Substitutions in an antibody Fv against an ArsR family transcriptional regulator

Target, ArsR family transcriptional regulator from Candidatus Lokiarchaeota: MVDHAFYLKAVNNPIRREMLRFLNEVEKTSQEDLFEKLKANNILDKEDVFKYNIDYLIQADCVKKIEEDGNKINFKILQAGKVIEKY

Starting design, an antibody Fv numbered sequentially along each chain: VH: QVQLQQSGAELARPGASVKLSCKASGYTFTLVLISWVKQRTGQGLEWIGENAPAIDSAYHNEKFRGKATLTADKSSSTAYVQLSSLTSEDSAVYFCARSDYETYETYWGQGTLVTVSA VL: DVLMTQTPLSLPVSLGDQASISCRSSQSLLDFIGGNDLEWYLQKPGQSPKLLIYKASNRDSGVPDRFSGSGSGTDFTLKISRVEAEDLGVYYCFQDYLLPYTFGGGTKLEIK

Co-folded model of the target and the binder:
């Protein structure tokens, strides 16, 4: 179980809240599509900033990383990430 | 009980690199975020970035991109900052710090003095 | 980046005086769960910074009750009701809400 204080720190950030908002809209999306959507909405523009923040949400059990054939990376929203949308 | 032990003072020439360490001791490293802070003599504090060892990732303040590189070794509970292409402006004390997420108890290392001189 | 502006830069006092330090942020520090992500630190010469106040108004463990923090959003204040010699040094505000995290420029509390 993820530590509650870590979870709150993870979701209490504007970049990560926008990541969760987009993932709640589609439930699952590719790494490329999510990154480009965040760039298009002026949320972030650097790949390392994207990786830091999405990894933070994965560690908080809000997002699951799915590696598929051809080394394609997808992200799927988890229940803890869905709960935050109600705030 | 929780301590942050930083590596010793560094004397370096311009253009060199140095790698500073911050070893966490105590019970758990699993949810540790380690901040790095720069302070030039007689000046204020600047936040460099943070190591997130549990996720093998780090955030770099854009001001320090290309100057400071943050890494960590989870197995030894040690965070690192490497300073490259040193100039006199890099002469400073460098602190590492962490805060407990629930209690906000803070732990600061003792600081590492870096001196860059020709 | 969030600009953190502290005033005054230097605050000369006599022991026993009341002291007040202001910190203004260029963006709101009120987070999504209703907390103000603003900290106050004291740094004495030759020492590491020491946390005084977290979440704008909560004293860290062991901090005397003569220290109080207040404010919300963009305007924050640290007050010391009766300055003691142990309180002398440089005070910094710090925000840990919007990346990159930023310090204020500092306020030196010193004897007249």
């Amino acid at each position: 179980m993820v530590d509650h204080a870590f979870y709150l720190k993870a979701v209490n950030n504007p970049i990560r809240r926008e990541m969760l908002r987009f993932l709640n809209e589609v439930e699952k999306t590719s790494q490329e599509d999510l990154f480009e959507k965040l760039k298009a909405n002026n949320i972030l523009d650097k790949e390392d900033v994207f990786k830091y923040n999405i990894d933070y949400l994965i560690q908080a059990d809000c997002v699951k990383k799915i590696e598929e054939d051809g080394n394609k990376i997808n992200f799927k929203i988890l229940q803890a990430g869905k709960v935050i949308e109600k705030y | 009980q929780v301590q942050l032990q930083q590596s010793g003072a560094e004397l370096a020439r311009p253009g060199a690199s140095v790698k500073l360490s911050c070893k966490a001791s105590g019970y758990t490293f699993t949810l540790v975020l380690i901040s790095w802070v720069k302070q030039r003599t007689g000046q204020g504090l600047e936040w460099i970035g943070e190591n997130a060892p549990a996720i093998d990732s780090a955030y770099h303040n854009e001001k320090f991109r290309g100057k400071a590189t943050l890494t960590a070794d989870k197995s030894s509970s040690t965070a690192y900052v490497q300073l490259s292409s040193l100039t006199s402006e890099d002469s400073a004390v460098y602190f590492c710090a962490r805060s407990d997420y629930e209690t906000y108890e803070t732990y600061w290392g003792q600081g590492t003095l870096v001196t860059v001189s020709a | 980046d969030v600009l953190m502006t502290q005033t005054p830069l230097s605050l000369p006092v006599s022991l026993g005086d009341q002291a007040s330090i202001s910190c203004r942020s260029s963006q709101s520090l009120l987070d999504f769960i209703g907390g103000n992500d603003l900290e106050w630190y004291l740094q004495k010469p030759g020492q590491s910074p020491k946390l005084l106040i977290y979440k704008a108004s909560n004293r860290d463990s062991g901090v005397p009750d003569r220290f109080s923090g207040s404010g919300s959003g963009t305007d924050f204040t640290l007050k010391i009701s009766r300055v003691e010699a142990e309180d002398l040094g440089v005070y910094y505000c710090f925000q840990d809400y919007l990346l990159p995290y930023t310090f204020g420029g500092g306020t030196k509390l010193e004897i007249k």

Every structure and binding effect described here was computed, not measured, and experiments might show something different.

1. Consequence of VH E50W with VL I33S: predicted binding weakened relative to the parent, here the starting design, which was kept. E50, in CDR-H2, had hydrogen-bonded to target Y52, a helix residue, and rested against it. I33, in CDR-L1, had only grazed target N12, in a loop. The model found no dependable pose for the new pair, so their contacts cannot be read. One plausible reason is that tryptophan, bulky and uncharged, could not replace the carboxylate's hydrogen bond to Y52. The two substitutions were not separated, so neither can be blamed alone.

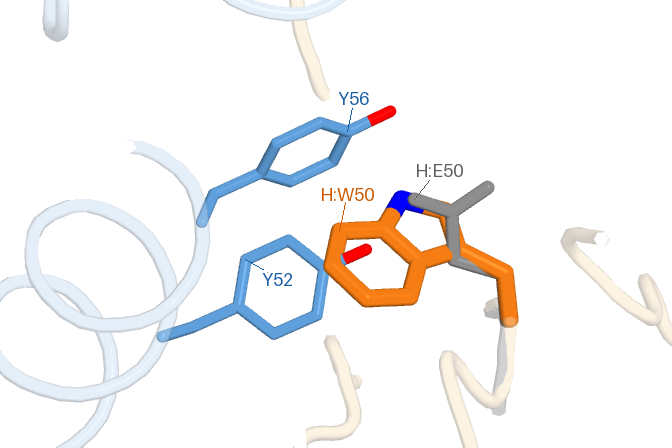
VH E50W laid onto the earlier design's pose, with the old side chain in gray, the new one in orange, and target residues Y52 and Y56 in blue. Dashes in these pictures mark polar contacts in a single prediction; a bond that most other predictions lack is treated as absent in the text.

2. Note re VH L31R with VH Y101F: the pair was predicted to improve affinity for the target by a large margin, and both were carried forward into a new parent. L31, in CDR-H1, had sat against target F6; R31 instead formed a salt bridge with target D3. Y101, in CDR-H3, had covered target A5 and K9; F101 covered A5 and F6. Elsewhere, VH L33 lost its contact with target Y56, and VL D96 lost a salt bridge with target K9. The gain probably reflects opposite charges meeting at D3, a ring without a hydroxyl sitting against F6, or both. The pair was tested only together.

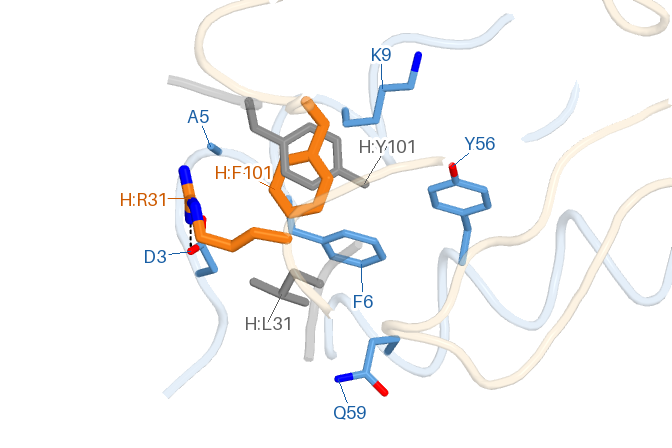
VH L31R and Y101F beside target residues D3, A5, F6, K9, Y56 and Q59.

3. Put simply, VL I33Q with VL Y97V was predicted to make this binder stick to the target just as before, so the parent stayed. Q33 lay against target N12, which I33 had only grazed. In CDR-L3, V97 kept what Y97 had: a hydrogen bond from its own backbone to target N13, and side-chain contact with target P14. Around them, VH E50 gained a hydrogen bond to target Y56 but lost its packing against Y52, while VL D31 lost its hydrogen bond to N12. Valine is smaller than tyrosine but still nonpolar, which may be why P14 remained covered.

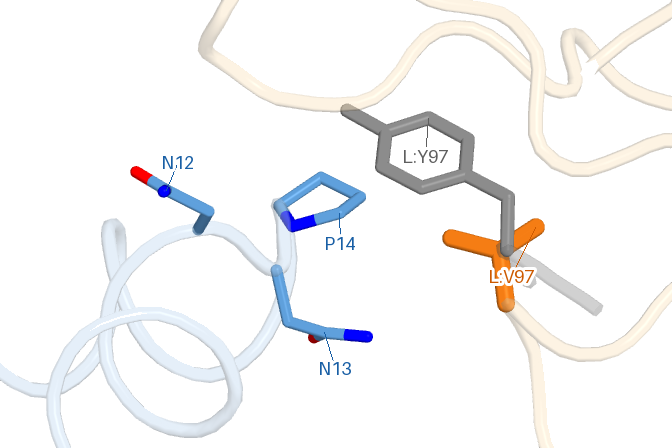
VL Y97V beside target residues N12, N13 and P14.

4. Here's the takeaway for VL D31Y: predicted binding held steady, and the parent was retained. D31, in CDR-L1, had hydrogen-bonded to target N12 and rested against it. Y31 lost that hydrogen bond but spread over N12, N13 and P14. Its neighbor VL F32 gave up its backbone hydrogen bond to N12 and its packing there, while VL I33 moved into contact with the same residue. The broad surface of the tyrosine ring may have made up for the lost polar contacts. On this evidence, a negative charge was not essential at position 31.

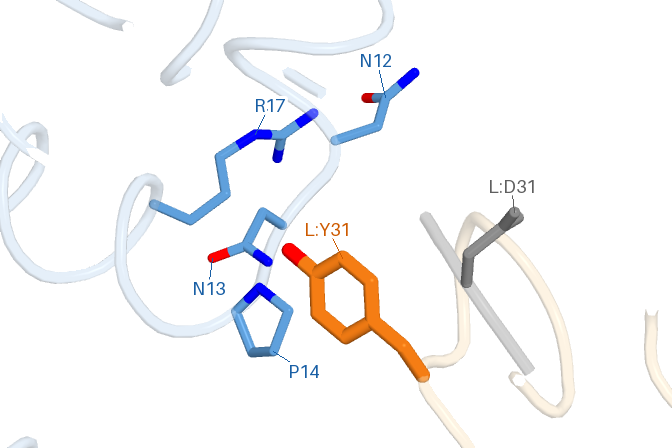
VL D31Y beside target residues N12, N13, P14 and R17.

5. Our model estimated that VH E50L with VL F32Y greatly diminished binding, and the parent was kept. E50 had supplied the hydrogen bond to target Y52. F32, in CDR-L1, had hydrogen-bonded through its backbone to target N12, while its ring covered N12, N13, P14 and R17. No trustworthy pose emerged for the new pair, so the fate of those contacts is unknown. Leucine cannot hydrogen-bond through its side chain, which may have left Y52's polar group unsatisfied. How much F32Y added, if anything, this design cannot show.

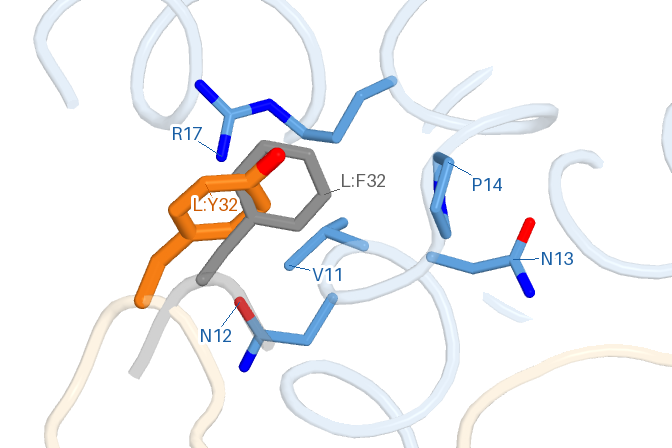
VL F32Y beside target residues V11, N12, N13, P14 and R17.

6. Checked VH F101M with VL D31N in silico; the pair looked like a severe binder downgrade, and the parent stayed. M101 still touched target A5 but no longer reached F6. N31 kept both the hydrogen bond and the packing that D31 had made with target N12. VL D96 even regained its salt bridge with target K9, along with a backbone hydrogen bond, yet the prediction remained poor. The likelier weak point was CDR-H3, where methionine has no aromatic ring to set against F6. That remains an inference, since D31N was not tested alone.

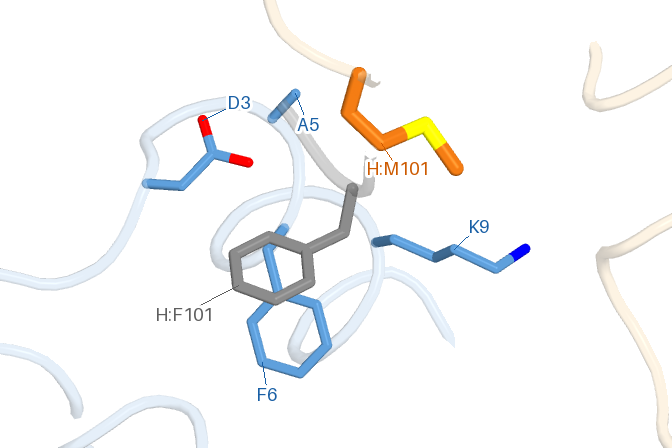
VH F101M, with the old binder laid onto the new pose, beside target residues D3, A5, F6 and K9.

7. Consequence of VH E50L with VL F32T: predicted binding weakened greatly, and the parent was kept. The residues replaced were again the partner of target Y52 in CDR-H2 and the aromatic ring over target N12, N13, P14 and R17 in CDR-L1. Again the model gave no pose reliable enough to read. Threonine is far smaller than phenylalanine and could not cover the same surface, while leucine again removed the carboxylate facing Y52. Either loss might account for the result. E50L was common to this design and the earlier one with F32Y, which raises suspicion about it but does not isolate it.

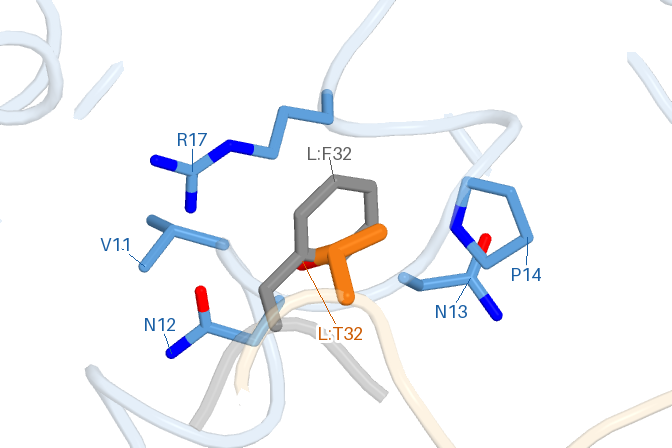
VL F32T beside target residues V11, N12, N13, P14 and R17.

8. Note re VL D31Y with VL L98R: the pair was predicted to weaken affinity for the target severely, and the parent was retained. L98, in CDR-L3, had rested on target P14, and D31 had bonded to target N12. The new pose was too uncertain to show what replaced those contacts. There is a useful comparison, however: D31Y alone, tested on this same parent, had been predicted to be neutral. That points to L98R, or to its combination with D31Y. Arginine probably suited the nonpolar surface of P14 poorly because it is long and charged.

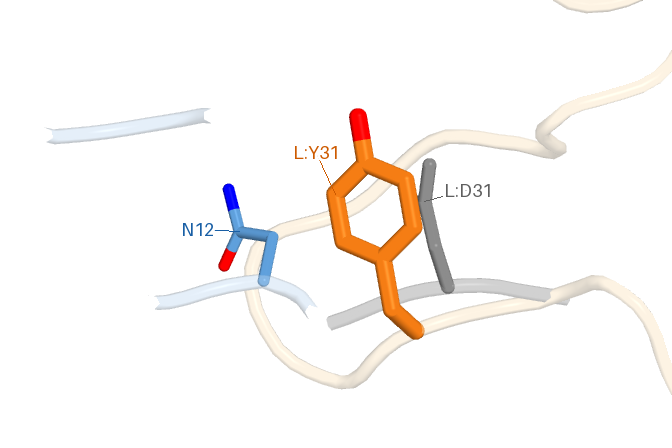
VL D31Y beside target residue N12.

9. Put simply, VH F101G with VL F32Y was predicted to make this binder stick to the target far less tightly, so the parent stayed. G101 merely brushed target D3 and A5, and the contact with F6 was gone. Y32 kept its backbone hydrogen bond to target N12 and still covered N12, P14 and R17, though not N13. VH R31 also lost its salt bridge with D3. Small gains, such as VH L33 against target Y56, did not rescue the prediction. Glycine has no side chain to fill the space beside A5 and F6, which probably mattered more than the added hydroxyl on Y32.

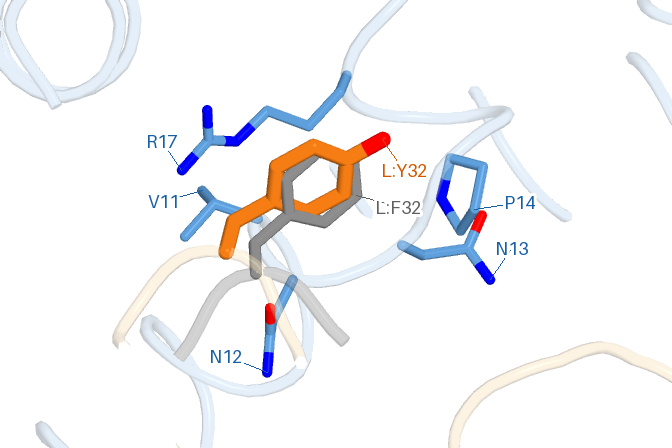
VL F32Y beside target residues V11, N12, N13, P14 and R17.

10. Here's the takeaway for VH S57T with VL L99S: predicted binding deteriorated greatly, and the parent was kept. S57, in CDR-H2, had rested against target Y52, and T57 did the same. L99, in CDR-L3, had also lain against Y52, but S99 made no lasting contact with the target. Serine is smaller and more polar than leucine, so it may have failed to cover the tyrosine. The contacts therefore point toward position 99, though this design alone did not separate the two substitutions.

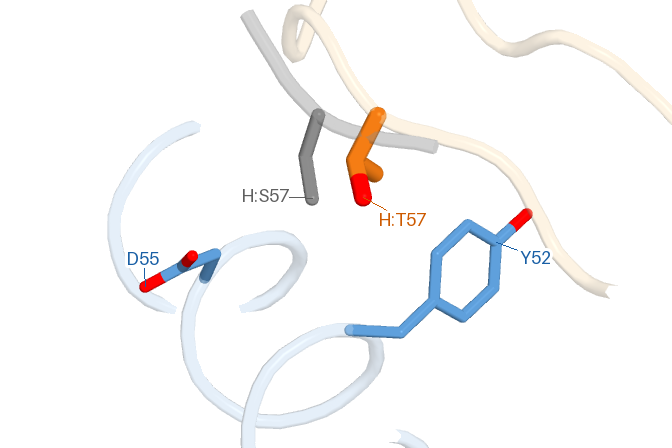
VH S57T beside target residues Y52 and D55.

11. Our model estimated that VL L99V, on its own, greatly diminished binding, and the parent was retained. L99 had lain against target Y52; V99 touched nothing on the target consistently. VH E50 also lost its packing against Y52. Valine is nonpolar like leucine but shorter, so it may simply not have reached. Even so, the loss of such modest contacts hardly explains so large a predicted drop.

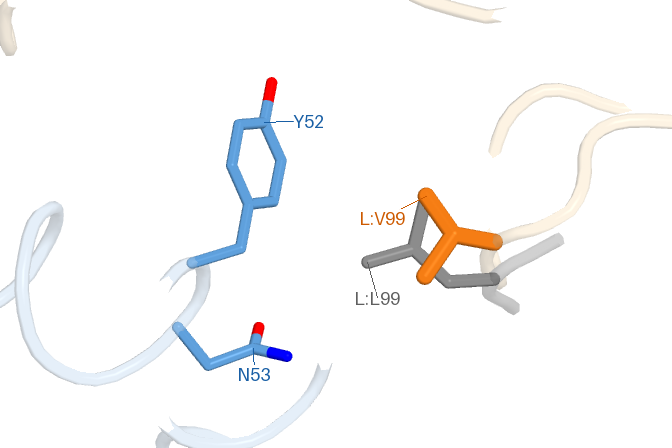
VL L99V beside target residues Y52 and N53.

12. Checked VL L98E in silico; it looked like a severe binder downgrade, and the parent stayed. L98 had rested on target P14, whereas E98 only skimmed it. VL D96 gained a salt bridge with target K9, but VH I55 lost contact with target Y56, and VH E102 lost contact with target A5. A charged side chain was probably a poor match for nonpolar P14. Arginine had also fared badly here, in a pair, so the sign of the charge seems less important than the loss of a greasy side chain.

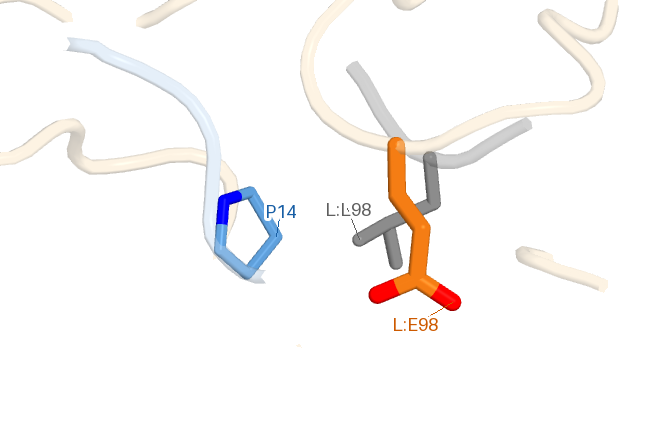
VL L98E beside target residue P14.

13. Consequence of VH L33D with VH A54I: predicted binding strengthened, and both were carried forward into a new parent. L33, in CDR-H1, had only grazed target K9 and Y56; D33 formed a hydrogen bond with Y56. A54, in CDR-H2, had skimmed target F6 and Q59; I54 settled against both. The one recorded loss was VL F32's contact with target N13. The likely benefit was a polar partner for a tyrosine and a larger nonpolar side chain beside a phenylalanine. The two shares cannot be divided.

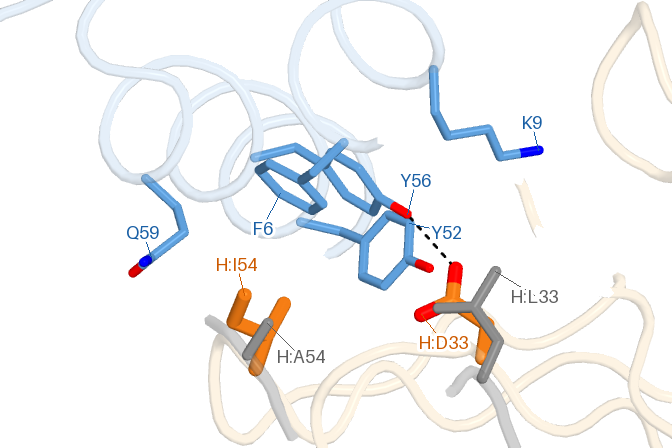
VH L33D and A54I beside target residues F6, K9, Y52, Y56 and Q59.

14. Note re VH E50P with VL Y97D: the pair was predicted to weaken affinity for the target severely, and the parent was kept. P50 still touched target Y52 but lost E50's hydrogen bond, although VH D33 formed a new one with the same tyrosine. D97 only brushed target N13 and P14, where Y97 had rested firmly on P14. VH A52 also lost contact with Y52, and VL F32 with P14. Swapping an aromatic ring for a small charged group probably exposed P14, but the loss at position 50 may have contributed too.

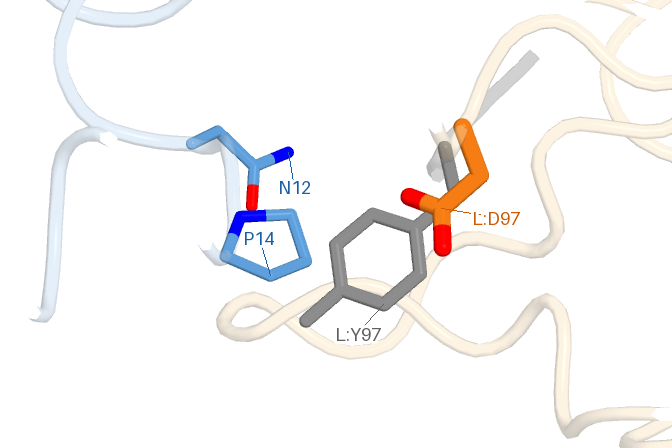
VL Y97D beside target residues N12 and P14.

15. Put simply, VH Y104D was predicted to make this binder stick to the target less tightly, so the parent was retained. Position 104, in CDR-H3, had no lasting contact with the target before or after the substitution. The only recorded change was that VH E102 came close to target D3, and two negative charges would be expected to repel. That is a thin basis for an explanation, and the contacts do not really account for the result.

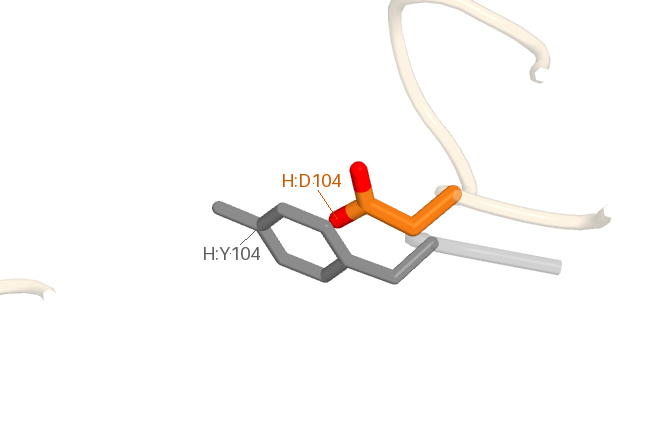
VH Y104D, with no target residue close enough to be drawn.

16. Here's the takeaway for VL L99P: predicted binding improved, and the substitution was carried forward. In this parent, L99 had only grazed target N13 and N53, and P99 still grazed N13. The visible gains were next door in CDR-L1, where VL F32 regained contact with N13 and VL I33 settled against target N12. Proline's ring restricts the backbone, so it may have steadied the loop, but the contacts do not prove this.

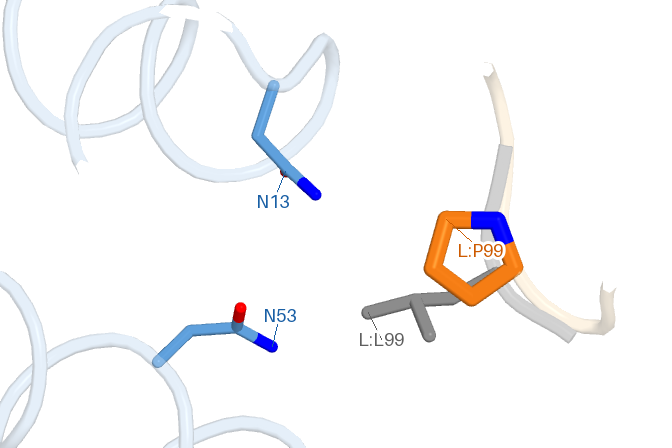
VL L99P beside target residues N13 and N53.

The best design overall was this last one, with VH L31R, L33D, A54I and Y101F and VL L99P. It was predicted to bind far better than the starting design.

Final design: VH: QVQLQQSGAELARPGASVKLSCKASGYTFTRVDISWVKQRTGQGLEWIGENAPIIDSAYHNEKFRGKATLTADKSSSTAYVQLSSLTSEDSAVYFCARSDFETYETYWGQGTLVTVSA VL: DVLMTQTPLSLPVSLGDQASISCRSSQSLLDFIGGNDLEWYLQKPGQSPKLLIYKASNRDSGVPDRFSGSGSGTDFTLKISRVEAEDLGVYYCFQDYLPPYTFGGGTKLEIK

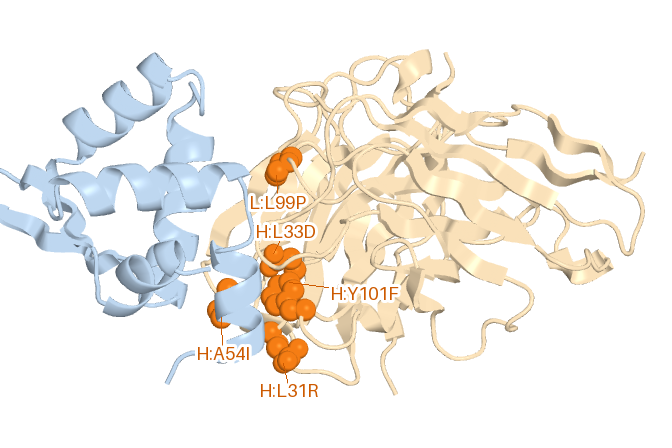
The whole final complex, with the target in pale blue, the binder in pale orange, and the side chains that differ from the start as orange spheres.

What this target wants from a binder, as far as the predictions show, is a mix of nonpolar cover and a few well-placed polar groups. The clearest lesson is at VL 98, beside P14: the predictions favor leucine and disfavor charge. L98E failed alone, and L98R failed alongside a substitution that was neutral by itself. VL 97 also touches P14. Valine was tolerated there in a pair, while aspartate appeared in a much poorer one.

At VH 101, the predictions favor an aromatic ring, best as phenylalanine, against A5 and F6. Methionine and glycine fared far worse, though each had a partner. At VH 50, glutamate is the safe choice for bonding to Y52: tryptophan, leucine and proline all appeared in weaker designs, but never alone. VH D33 and I54 are favored as a pair, serving Y56 and F6 with Q59. VH R31 arrived with F101 and first paired with D3, but that bridge is not among the final contacts, so its own value is unsettled.

In VL CDR-L1, phenylalanine at 32 covers N12, N13, P14 and R17 and is best kept, although its replacements were never tested alone. Position 31 accepted either aspartate or tyrosine. At VL 99, valine was harmful alone and serine in a pair, while proline helped in a later parent, so shape may matter more there than direct contact. Finally, the predictions advise against aspartate at VH 104, even though that residue does not touch the target.